# Designing a Minibinder Around an Exposed Phenylalanine

The most distinctive feature of this site is a phenylalanine on a target loop, with another phenylalanine beside it and charged residues on either side. A binder here needs greasy surface for the ring and polar groups for its surroundings.

The target is a DinB family protein from the Asgard group, possibly one domain of a longer chain. The binder is a 67-residue helical minibinder. Every structure and every outcome below is a computer's prediction; nothing has been measured in a lab.

Target sequence: MEQKLTPEQHLESTRKITELLLSLDESFELPNGWKLKELLLHLWSWDDQMIKGCEAKLAGECEDFKFDHQTKEITYEVWNDMILSDKKDLPFNEIKELFTKTRKKAIKIFEKVISQPETITDEKSFFRNETVVTLWMHDKHHLEQAGLKIDF

Starting design: SEKAEKLRELFEEFLKTGDPQKLMRKAHDLGLSSEIMDSIRKAIFKDMSLGKEEFRKAAEKIIEALQ

Structure prediction before any mutation:
Amino acid sequence: MEQKLTPEQHLESTRKITELLLSLDESFELPNGWKLKELLLHLWSWDDQMIKGCEAKLAGECEDFKFDHQTKEITYEVWNDMILSDKKDLPFNEIKELFTKTRKKAIKIFEKVISQPETITDEKSFFRNETVVTLWMHDKHHLEQAGLKIDF
Amino acid sequence: SEKAEKLRELFEEFLKTGDPQKLMRKAHDLGLSSEIMDSIRKAIFKDMSLGKEEFRKAAEKIIEALQ
């Protein structure tokens, strides 16, 4: 049974895993053939989507929020591939900067979300305050597939 | 159980639609515990973007916990 973290502990883990990601060498590789460049772009794309979902939540509009793949009427898998294809020619340093800037914004928005009381029926919502801050576990899952031990 | 079978159907529907809000609303209508609902949210955040097989593995663990 997984031990439950507080929202602040999830935010701290988000900060720690971000430092880890940014410390990796450009040559870092996942078993699926992605290098760090592809991983950071993938993580950026989901940070960007979660920022938009959280912005909708803060505006009281998250029930109407649609992920980009829904608007485009494609699957998550096709959307993931599209993002990597659309930005495949960007230099690593630009992708790293894009990821870093967007992750800082995500952390600030997650802080704002958890600082406010739940204003909608949270048992029905995907964007419940306590769970949006767990997005870093997606980062963790990718890194663990590469054999890294994530213990924070 | 009947809840487990219905939840499996909801997970397969989610894999087709990619609509987590619809999944959460329908799962809530089944009367699932808040712990199960949070497990569903975490599976979406953590596992779904890795592909259908990783999500199905997480989904089966949730189903097992329900039963």

The central ring is the target's Phe126. In the starting model, the binder's Pro20, Gln21 and Met24 on helix 2 meet it, as do Arg41, Ile44 and Phe45 on helix 3. Farther along, the binder's Met48 and Lys52 reach the target's Tyr76 and Glu77, while Ser49 and Leu50 sit among its histidines.

Each round tests one or two swaps on the incumbent, the best design so far. The starting design is the first incumbent.

## 1. p.Lys42Asn/p.Phe45Met

Q: Both positions are on helix 3. Lys42 has only marginal contact with the target's Thr134, while Phe45 lies against Met50, Phe126, Thr131 and Val132. What does the double swap do?

A: It scores above the starting design and becomes the incumbent. Asn42 still makes only slight contact with Thr134. Met45 keeps Met50, Phe126 and Thr131, and trades Val132 for Leu135. Methionine is nonpolar, like the residue it replaces, which probably helps it suit this greasy patch, but the two swaps are not separated.

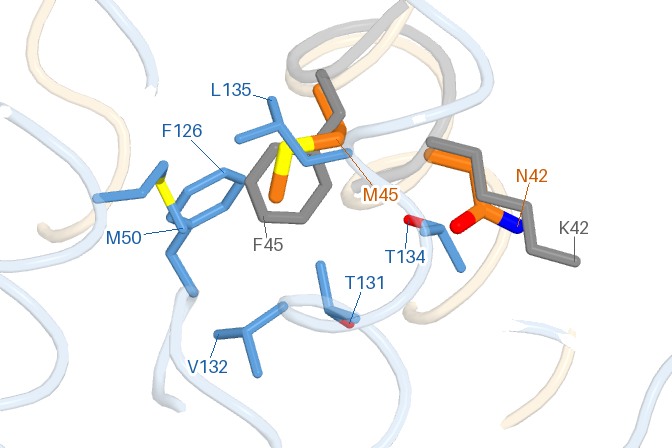
Close-up of p.Phe45Met and p.Lys42Asn, with old side chains gray, new ones orange, and target residues Met50, Phe126, Thr131, Val132, Thr134 and Leu135 blue. Only one of the repeated predictions is pictured each time, with dashes for its possible hydrogen bonds; the text follows the consensus of the predictions, so the two can differ.

## 2. p.Arg41Lys

Q: Arg41, on helix 3, hydrogen-bonds to the target's backbone at Glu123 and Ser125 and lies against Phe126, Arg128 and Thr131. Can lysine take its place?

A: The swap ranks worse than the incumbent, which stays. Lys41 now meets Glu130 and Thr131 and hydrogen-bonds to Thr134, and the whole pose shifts. Lysine keeps the positive charge, so the likelier loss is the pair of hydrogen bonds to the loop backbone.

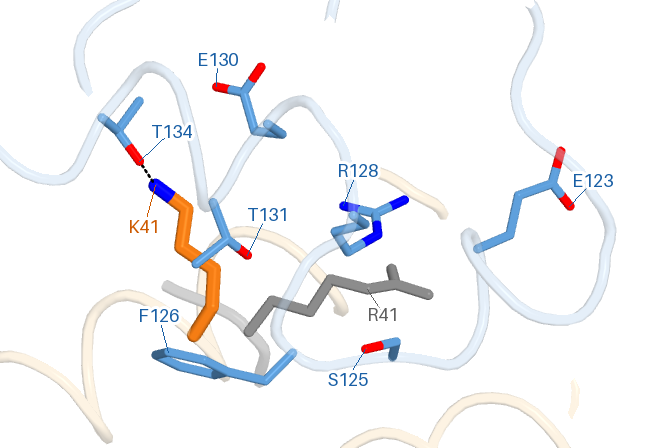
Close-up of p.Arg41Lys with target residues Glu123, Ser125, Phe126, Arg128, Glu130, Thr131 and Thr134.

## 3. p.Pro20Ala/p.Ser49His

Q: Pro20, at helix 2, touches the target's Phe67 and Phe126. Ser49, on helix 3, hydrogen-bonds to His138. What follows from changing both?

A: Predicted affinity falls, and the incumbent stays. Ala20 keeps Phe126 but loses Phe67. His49 holds on to His138 and adds Trp46 and Leu135, so its contacts do not explain the drop. Alanine's smaller surface at 20 may contribute, though the pair leaves that open.

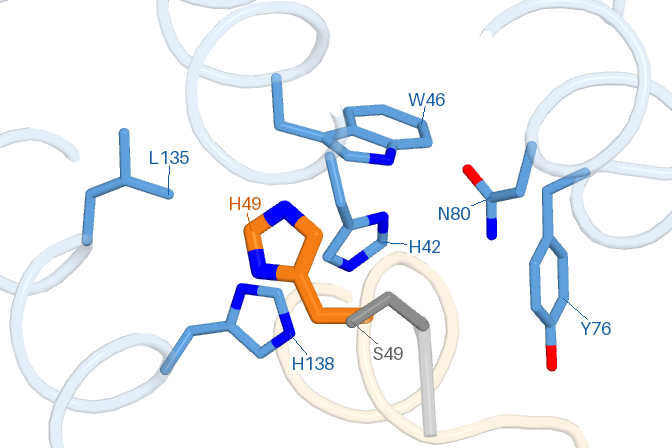
Close-up of p.Ser49His with target residues His42, Trp46, Tyr76, Asn80, Leu135 and His138.

## 4. p.Met24Leu/p.Lys52Glu

Q: Met24, on helix 2, rests against the target's Ser125 and Phe126. Lys52, on helix 4, lies close to Tyr76 and Glu77 with little real contact. How does this pair fare?

A: It is predicted to bind more weakly than the incumbent, which is kept. Leu24 retains Phe126 but not Ser125. Glu52 gains a hydrogen bond from its own backbone to Glu77, yet it also sets one negative side chain near another. That repulsion is a plausible cause, but Leu24 cannot be ruled out.

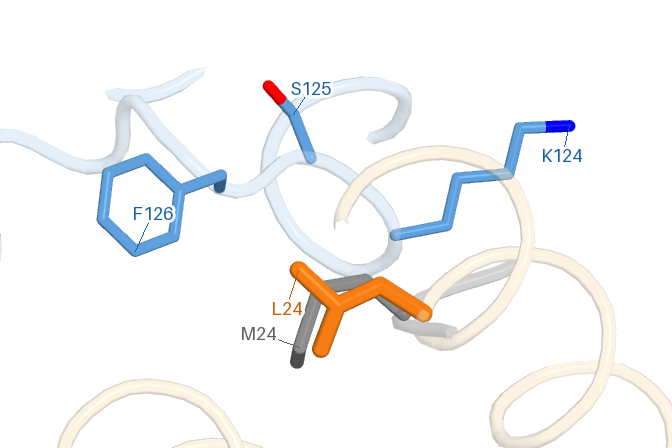
Close-up of p.Met24Leu with target residues Lys124, Ser125 and Phe126.

## 5. p.Leu15Pro/p.Gln21Leu

Q: Leu15, on helix 1, has slight contact with the target's Tyr76. Gln21, on helix 2, hydrogen-bonds to the backbone of Cys62 and Phe126 and to Ser125, and lies against Phe127. What happens when both change?

A: The pair scores below the incumbent and is dropped. Pro15 remains peripheral, near Thr75 and Tyr76. Leu21 touches Glu63 and Phe127, but its side chain cannot hydrogen-bond, so the loss of Gln21's polar contacts is a likely factor. Pro15's share is unknown.

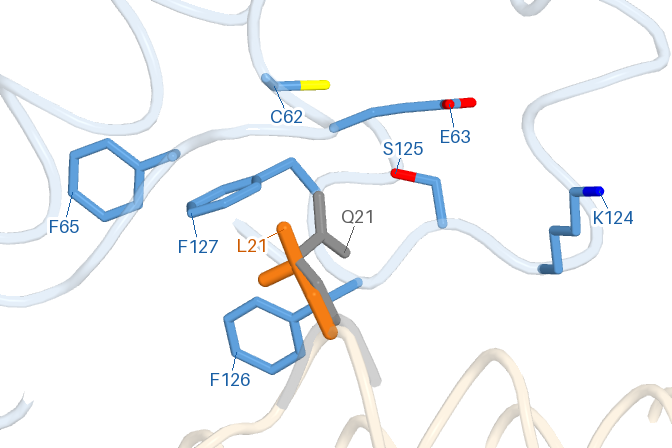
Close-up of p.Gln21Leu with target residues Cys62, Glu63, Phe65, Lys124, Ser125, Phe126 and Phe127.

## 6. p.Arg41Gln/p.Leu50Gln

Q: Arg41 still hydrogen-bonds to the target's backbone at Glu123 and Ser125. Leu50, at the end of helix 3, sits against His141 and His142. What do two glutamines do here?

A: This round is predicted to be harmful, so the incumbent stands. Gln41 keeps Phe126 and hydrogen-bonds to Thr131, but loses both backbone bonds to the loop, a probable cost. Gln50 hydrogen-bonds to His141 and gives up His142. The contributions are not separated.

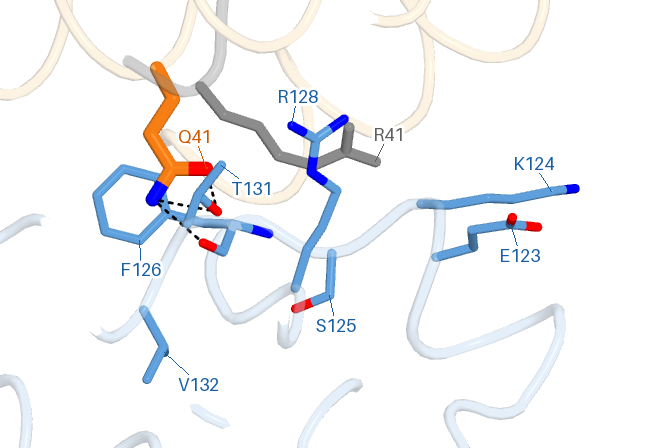
Close-up of p.Arg41Gln with target residues Glu123, Lys124, Ser125, Phe126, Arg128, Thr131 and Val132.

## 7. p.Arg25Ala/p.Ser49Val

Q: Arg25, on helix 2, is only loosely near the target's Glu63 and Lys124. Ser49 hydrogen-bonds to His138. What is the effect of making both nonpolar?

A: The design ranks worse, and the incumbent remains. Ala25 is left with slight contact at Lys124. Val49 meets Trp46 and His138, and its backbone hydrogen-bonds to His138. Elsewhere, the binder's Asp19 loses the target's Gln70. These mixed changes do not single out a cause.

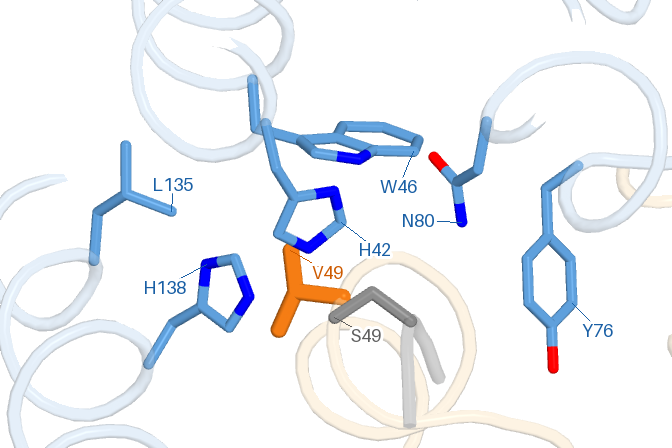
Close-up of p.Ser49Val with target residues His42, Trp46, Tyr76, Asn80, Leu135 and His138.

## 8. p.Asp19Thr/p.His28Gln

Q: Asp19, in the loop before helix 2, hydrogen-bonds to the target's Gln70. His28, on helix 2, lies against Glu123 and Lys124. What does this double swap change?

A: Predicted affinity falls a long way, and the incumbent stays. Thr19 scarcely reaches Gln70, and Gln28 keeps Lys124 but not Glu123. The binder's Gln21 also loses its bonds to Ser125 and Phe126. Losing the charged Asp19 and its polar contact may matter, but His28 changed too.

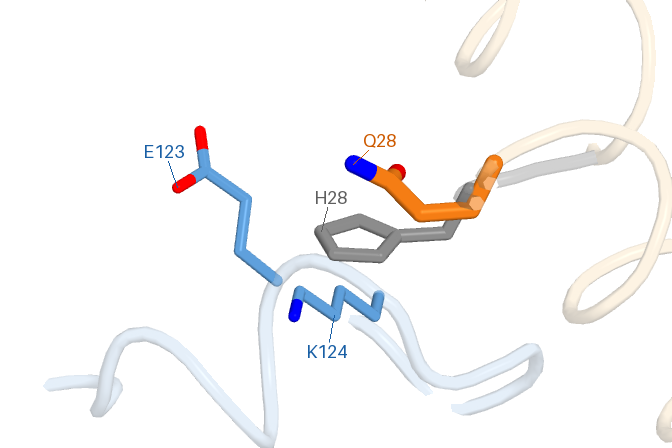
Close-up of p.His28Gln with target residues Glu123 and Lys124.

## 9. p.Asp38Ile/p.Asp47Asn

Q: Asp38, on helix 3, forms a salt bridge with the target's Arg128, although Glu130, of like charge, is close. Asp47, on the same helix, has no steady contact. How do the replacements compare?

A: They score below the incumbent, which is retained. Ile38 touches Met1 and Glu130, and Asn47 now meets Tyr76. Isoleucine is uncharged and cannot keep the salt bridge, the likeliest visible cost, though Asn47 is not cleared.

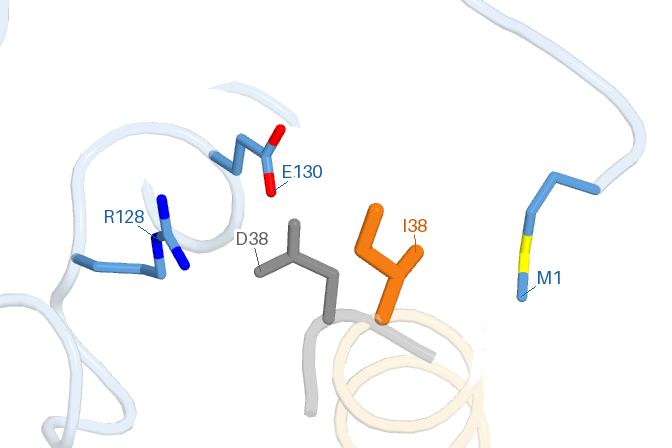
Close-up of p.Asp38Ile with target residues Met1, Arg128 and Glu130.

## 10. p.Arg41Lys/p.Asp47Ala

Q: Arg41 holds the target's loop backbone at Glu123 and Ser125, while Asp47 has no steady partner. What if lysine and alanine go in together?

A: The result is about level with the incumbent, so the pair is predicted to be harmless but is not carried forward. Lys41 hydrogen-bonds to Thr134 and the backbone of Glu130, and Ala47 rests on Tyr76. Lysine alone ranked worse in round 2, so the small nonpolar Ala47 may offset some of its cost.

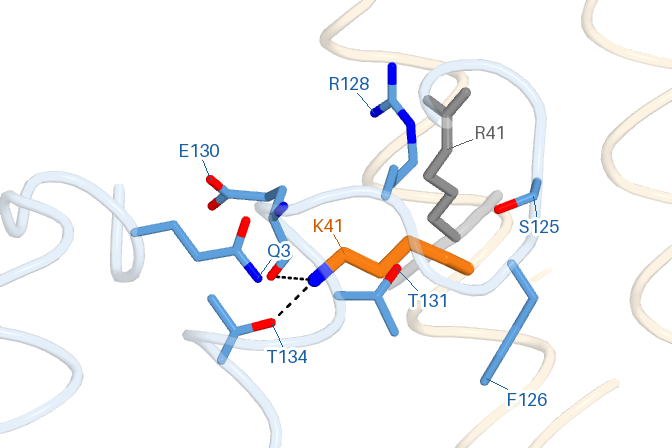
Close-up of p.Arg41Lys with target residues Gln3, Ser125, Phe126, Arg128, Glu130, Thr131 and Thr134.

## 11. p.Arg41Leu

Q: Arg41 combines hydrogen bonds to the target's loop with contact against Phe126, Arg128 and Thr131. What does a purely greasy side chain do there?

A: It ranks far worse, and the incumbent stays. Leu41 still touches Phe126 and Thr131, but the pose shifts and the hydrogen bonds are gone. With no partner swap to blame, the inference is that greasy contact alone cannot replace arginine's polar role.

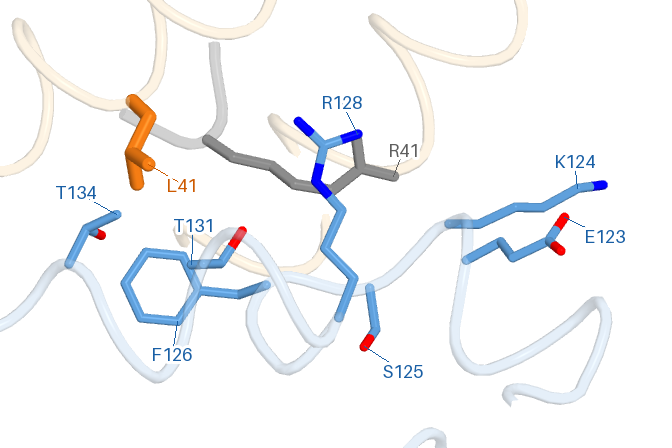
Close-up of p.Arg41Leu with target residues Glu123, Lys124, Ser125, Phe126, Arg128, Thr131 and Thr134.

## 12. p.Asn42Gln/p.Asp47Leu

Q: Asn42 has marginal contact with the target's Thr134, and Asp47 has no steady contact. What do a longer amide and a greasy residue bring?

A: The pair is predicted to bind more tightly and becomes the new incumbent. Gln42 hydrogen-bonds to Thr134, and Leu47 lies against Tyr76. Both gains are chemically sensible, a polar pair and a nonpolar one, but the round does not show which matters more.

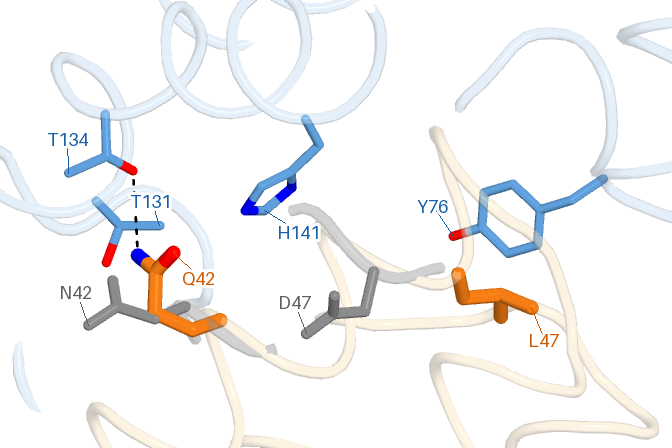
Close-up of p.Asn42Gln and p.Asp47Leu with target residues Tyr76, Thr131, Thr134 and His141.

## 13. p.Asp19Asn/p.Arg41Pro

Q: Asp19 rests against the target's Gln70. Arg41 now hydrogen-bonds to the backbone of Asp122, Glu123 and Ser125. What happens when both are replaced?

A: Predicted affinity falls, and the incumbent holds. Asn19 is left with only slight contact at Gln70. Pro41 still meets Phe126 and Thr131, but its side chain cannot hydrogen-bond, which probably costs the loop contacts. Asn19 may add to the loss.

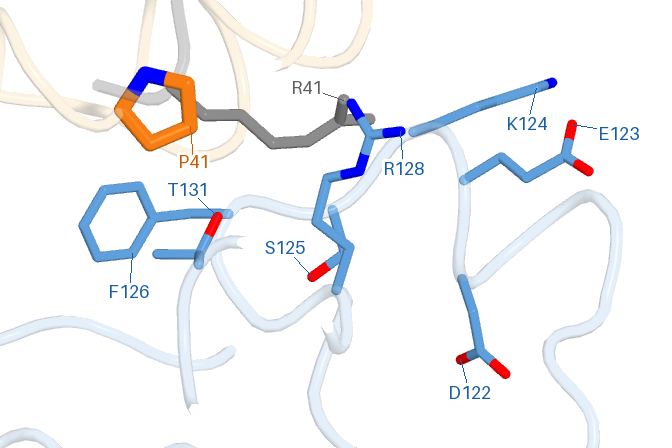
Close-up of p.Arg41Pro with target residues Asp122, Glu123, Lys124, Ser125, Phe126, Arg128 and Thr131.

## 14. p.Asp19Asn/p.Lys52Arg

Q: Asp19 again rests against the target's Gln70, and Lys52 lies against Glu77. What does this pairing do?

A: It scores far below the incumbent and is not kept. Arg52 forms a salt bridge with Glu77, so its own contacts do not explain the fall. Asn19 nearly loses Gln70, and the binder's Gln21 loses Ser125. The loss of charge at 19 is a suspect, not a proven cause.

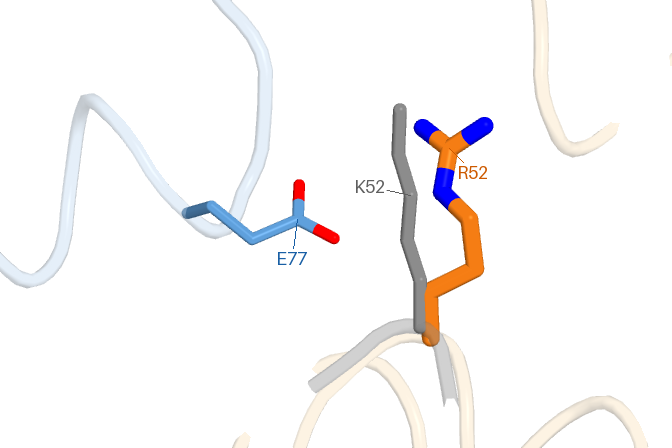
Close-up of p.Lys52Arg with target residue Glu77.

## 15. p.Asp38Asn/p.Ser49Ala

Q: Asp38 pairs with the target's Arg128 near the like-charged Glu130. Ser49 rests against His138. Can neutral, smaller-scale changes serve here?

A: The pair is predicted to be harmful, and the incumbent stays. Asn38 hydrogen-bonds to Glu130 but, being neutral, gives up the salt bridge to Arg128, a likely cost. Ala49 keeps His138 and gains a backbone hydrogen bond to His42. Its own effect remains unresolved.

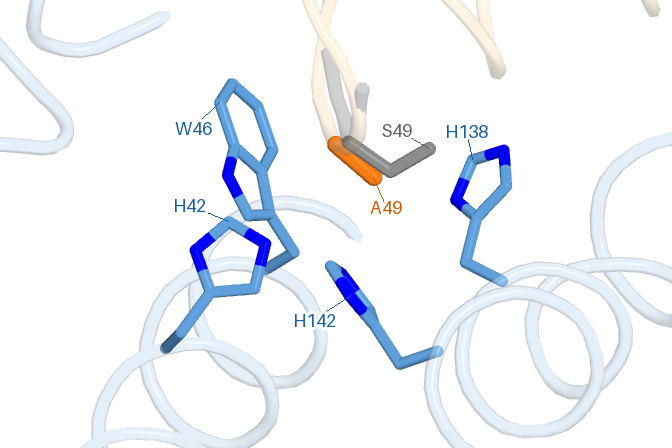
Close-up of p.Ser49Ala with target residues His42, Trp46, His138 and His142.

## 16. p.Pro20Lys/p.Arg41Lys

Q: Pro20 touches the target's Phe67 and Phe126, and Arg41 hydrogen-bonds to the loop backbone from Asp122 to Ser125. What do two lysines do?

A: The design ranks far worse, leaving the incumbent in place. The model finds no placement reliable enough to read new contacts from. A charged lysine is a poor match for two phenylalanines, which may be part of the reason, but Lys41 changed alongside it.

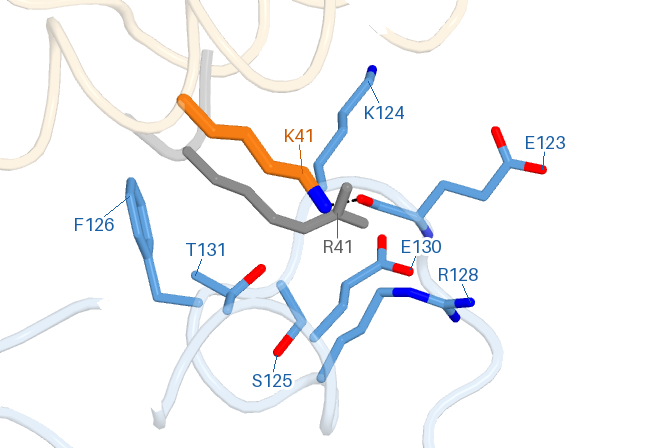
Close-up of p.Arg41Lys with target residues Glu123, Lys124, Ser125, Phe126, Arg128, Glu130 and Thr131.

## 17. p.Lys52Arg

Q: Lys52, on helix 4, lies against the target's Glu77. What does arginine do here as a lone swap?

A: It is predicted to be helpful and becomes the incumbent. Arg52 forms a salt bridge with Glu77, and its backbone hydrogen-bonds to the same residue. The opposite charges probably account for the gain. Set beside round 14, which used the same incumbent, this result points suspicion at Asn19 there.

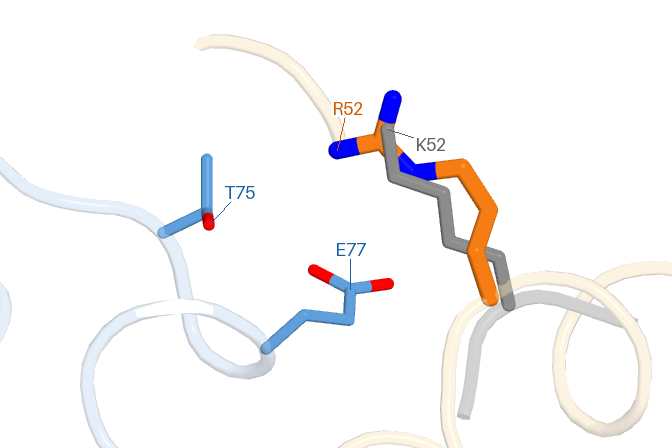
Close-up of p.Lys52Arg with target residues Thr75 and Glu77.

## 18. p.Asp38Phe/p.Met45Trp

Q: Asp38 pairs with the target's Arg128, and Met45 lies against Phe126 and Leu135. What do two large aromatics do on helix 3?

A: They rank far worse than the incumbent, which stays. Phe38 meets Glu130 and Thr134. Trp45 keeps both old contacts, adds Met50 and hydrogen-bonds to Thr134, so its contacts do not explain the fall. Phe38 cannot form the salt bridge, a more plausible cost, though the two are not separated.

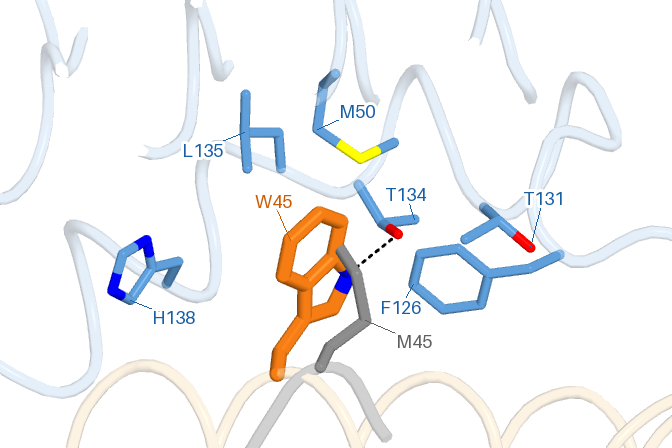
Close-up of p.Met45Trp with target residues Met50, Phe126, Thr131, Thr134, Leu135 and His138.

## The final design

The best design overall is the incumbent from round 17. It differs from the start by p.Lys42Gln/p.Phe45Met/p.Asp47Leu/p.Lys52Arg and ranks far better than the start.

Final design: SEKAEKLRELFEEFLKTGDPQKLMRKAHDLGLSSEIMDSIRQAIMKLMSLGREEFRKAAEKIIEALQ

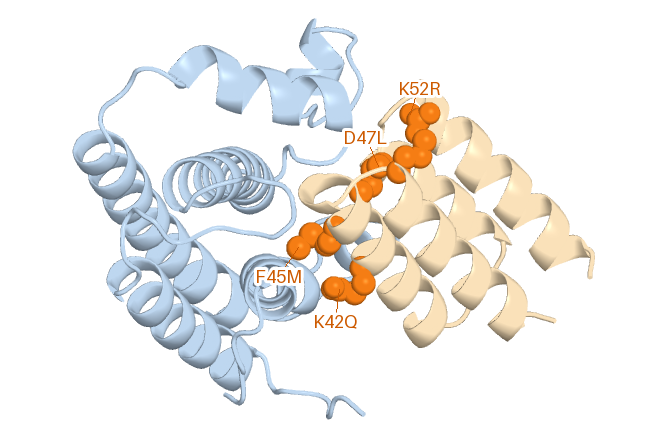
The whole final complex, with the target pale blue, the binder pale orange, and the side chains that differ from the start shown as orange spheres.

## What this target wants from a binder

The clearest preference is for arginine at binder position 41. It hydrogen-bonds to the target's loop backbone while lying against Phe126. Lysine and leucine each ranked worse alone, and no other replacement, always tested with a partner, improved the design.

Position 52 favors a positive charge facing the target's Glu77. Arginine helped as a lone swap; glutamate ranked worse, but alongside another change.

Around Phe126 and Leu135, the predictions favor a nonpolar, flexible residue such as methionine at 45. Leucine at 47, against Tyr76, and glutamine at 42, bonded to Thr134, came together, so their credit is shared.

Aspartate looks worth keeping at 38, where it pairs with Arg128, and at 19, where the final model pairs it with Lys66. Every replacement at either position ranked worse, though always with a partner. The evidence is similarly tentative for proline at 20, glutamine at 21, methionine at 24 and serine at 49.

What the predictions advise against is trading the polar contacts around the loop for greasy surface alone, or placing a negative charge beside Glu77. Added contacts are no guarantee either: several swaps gained them and still ranked worse.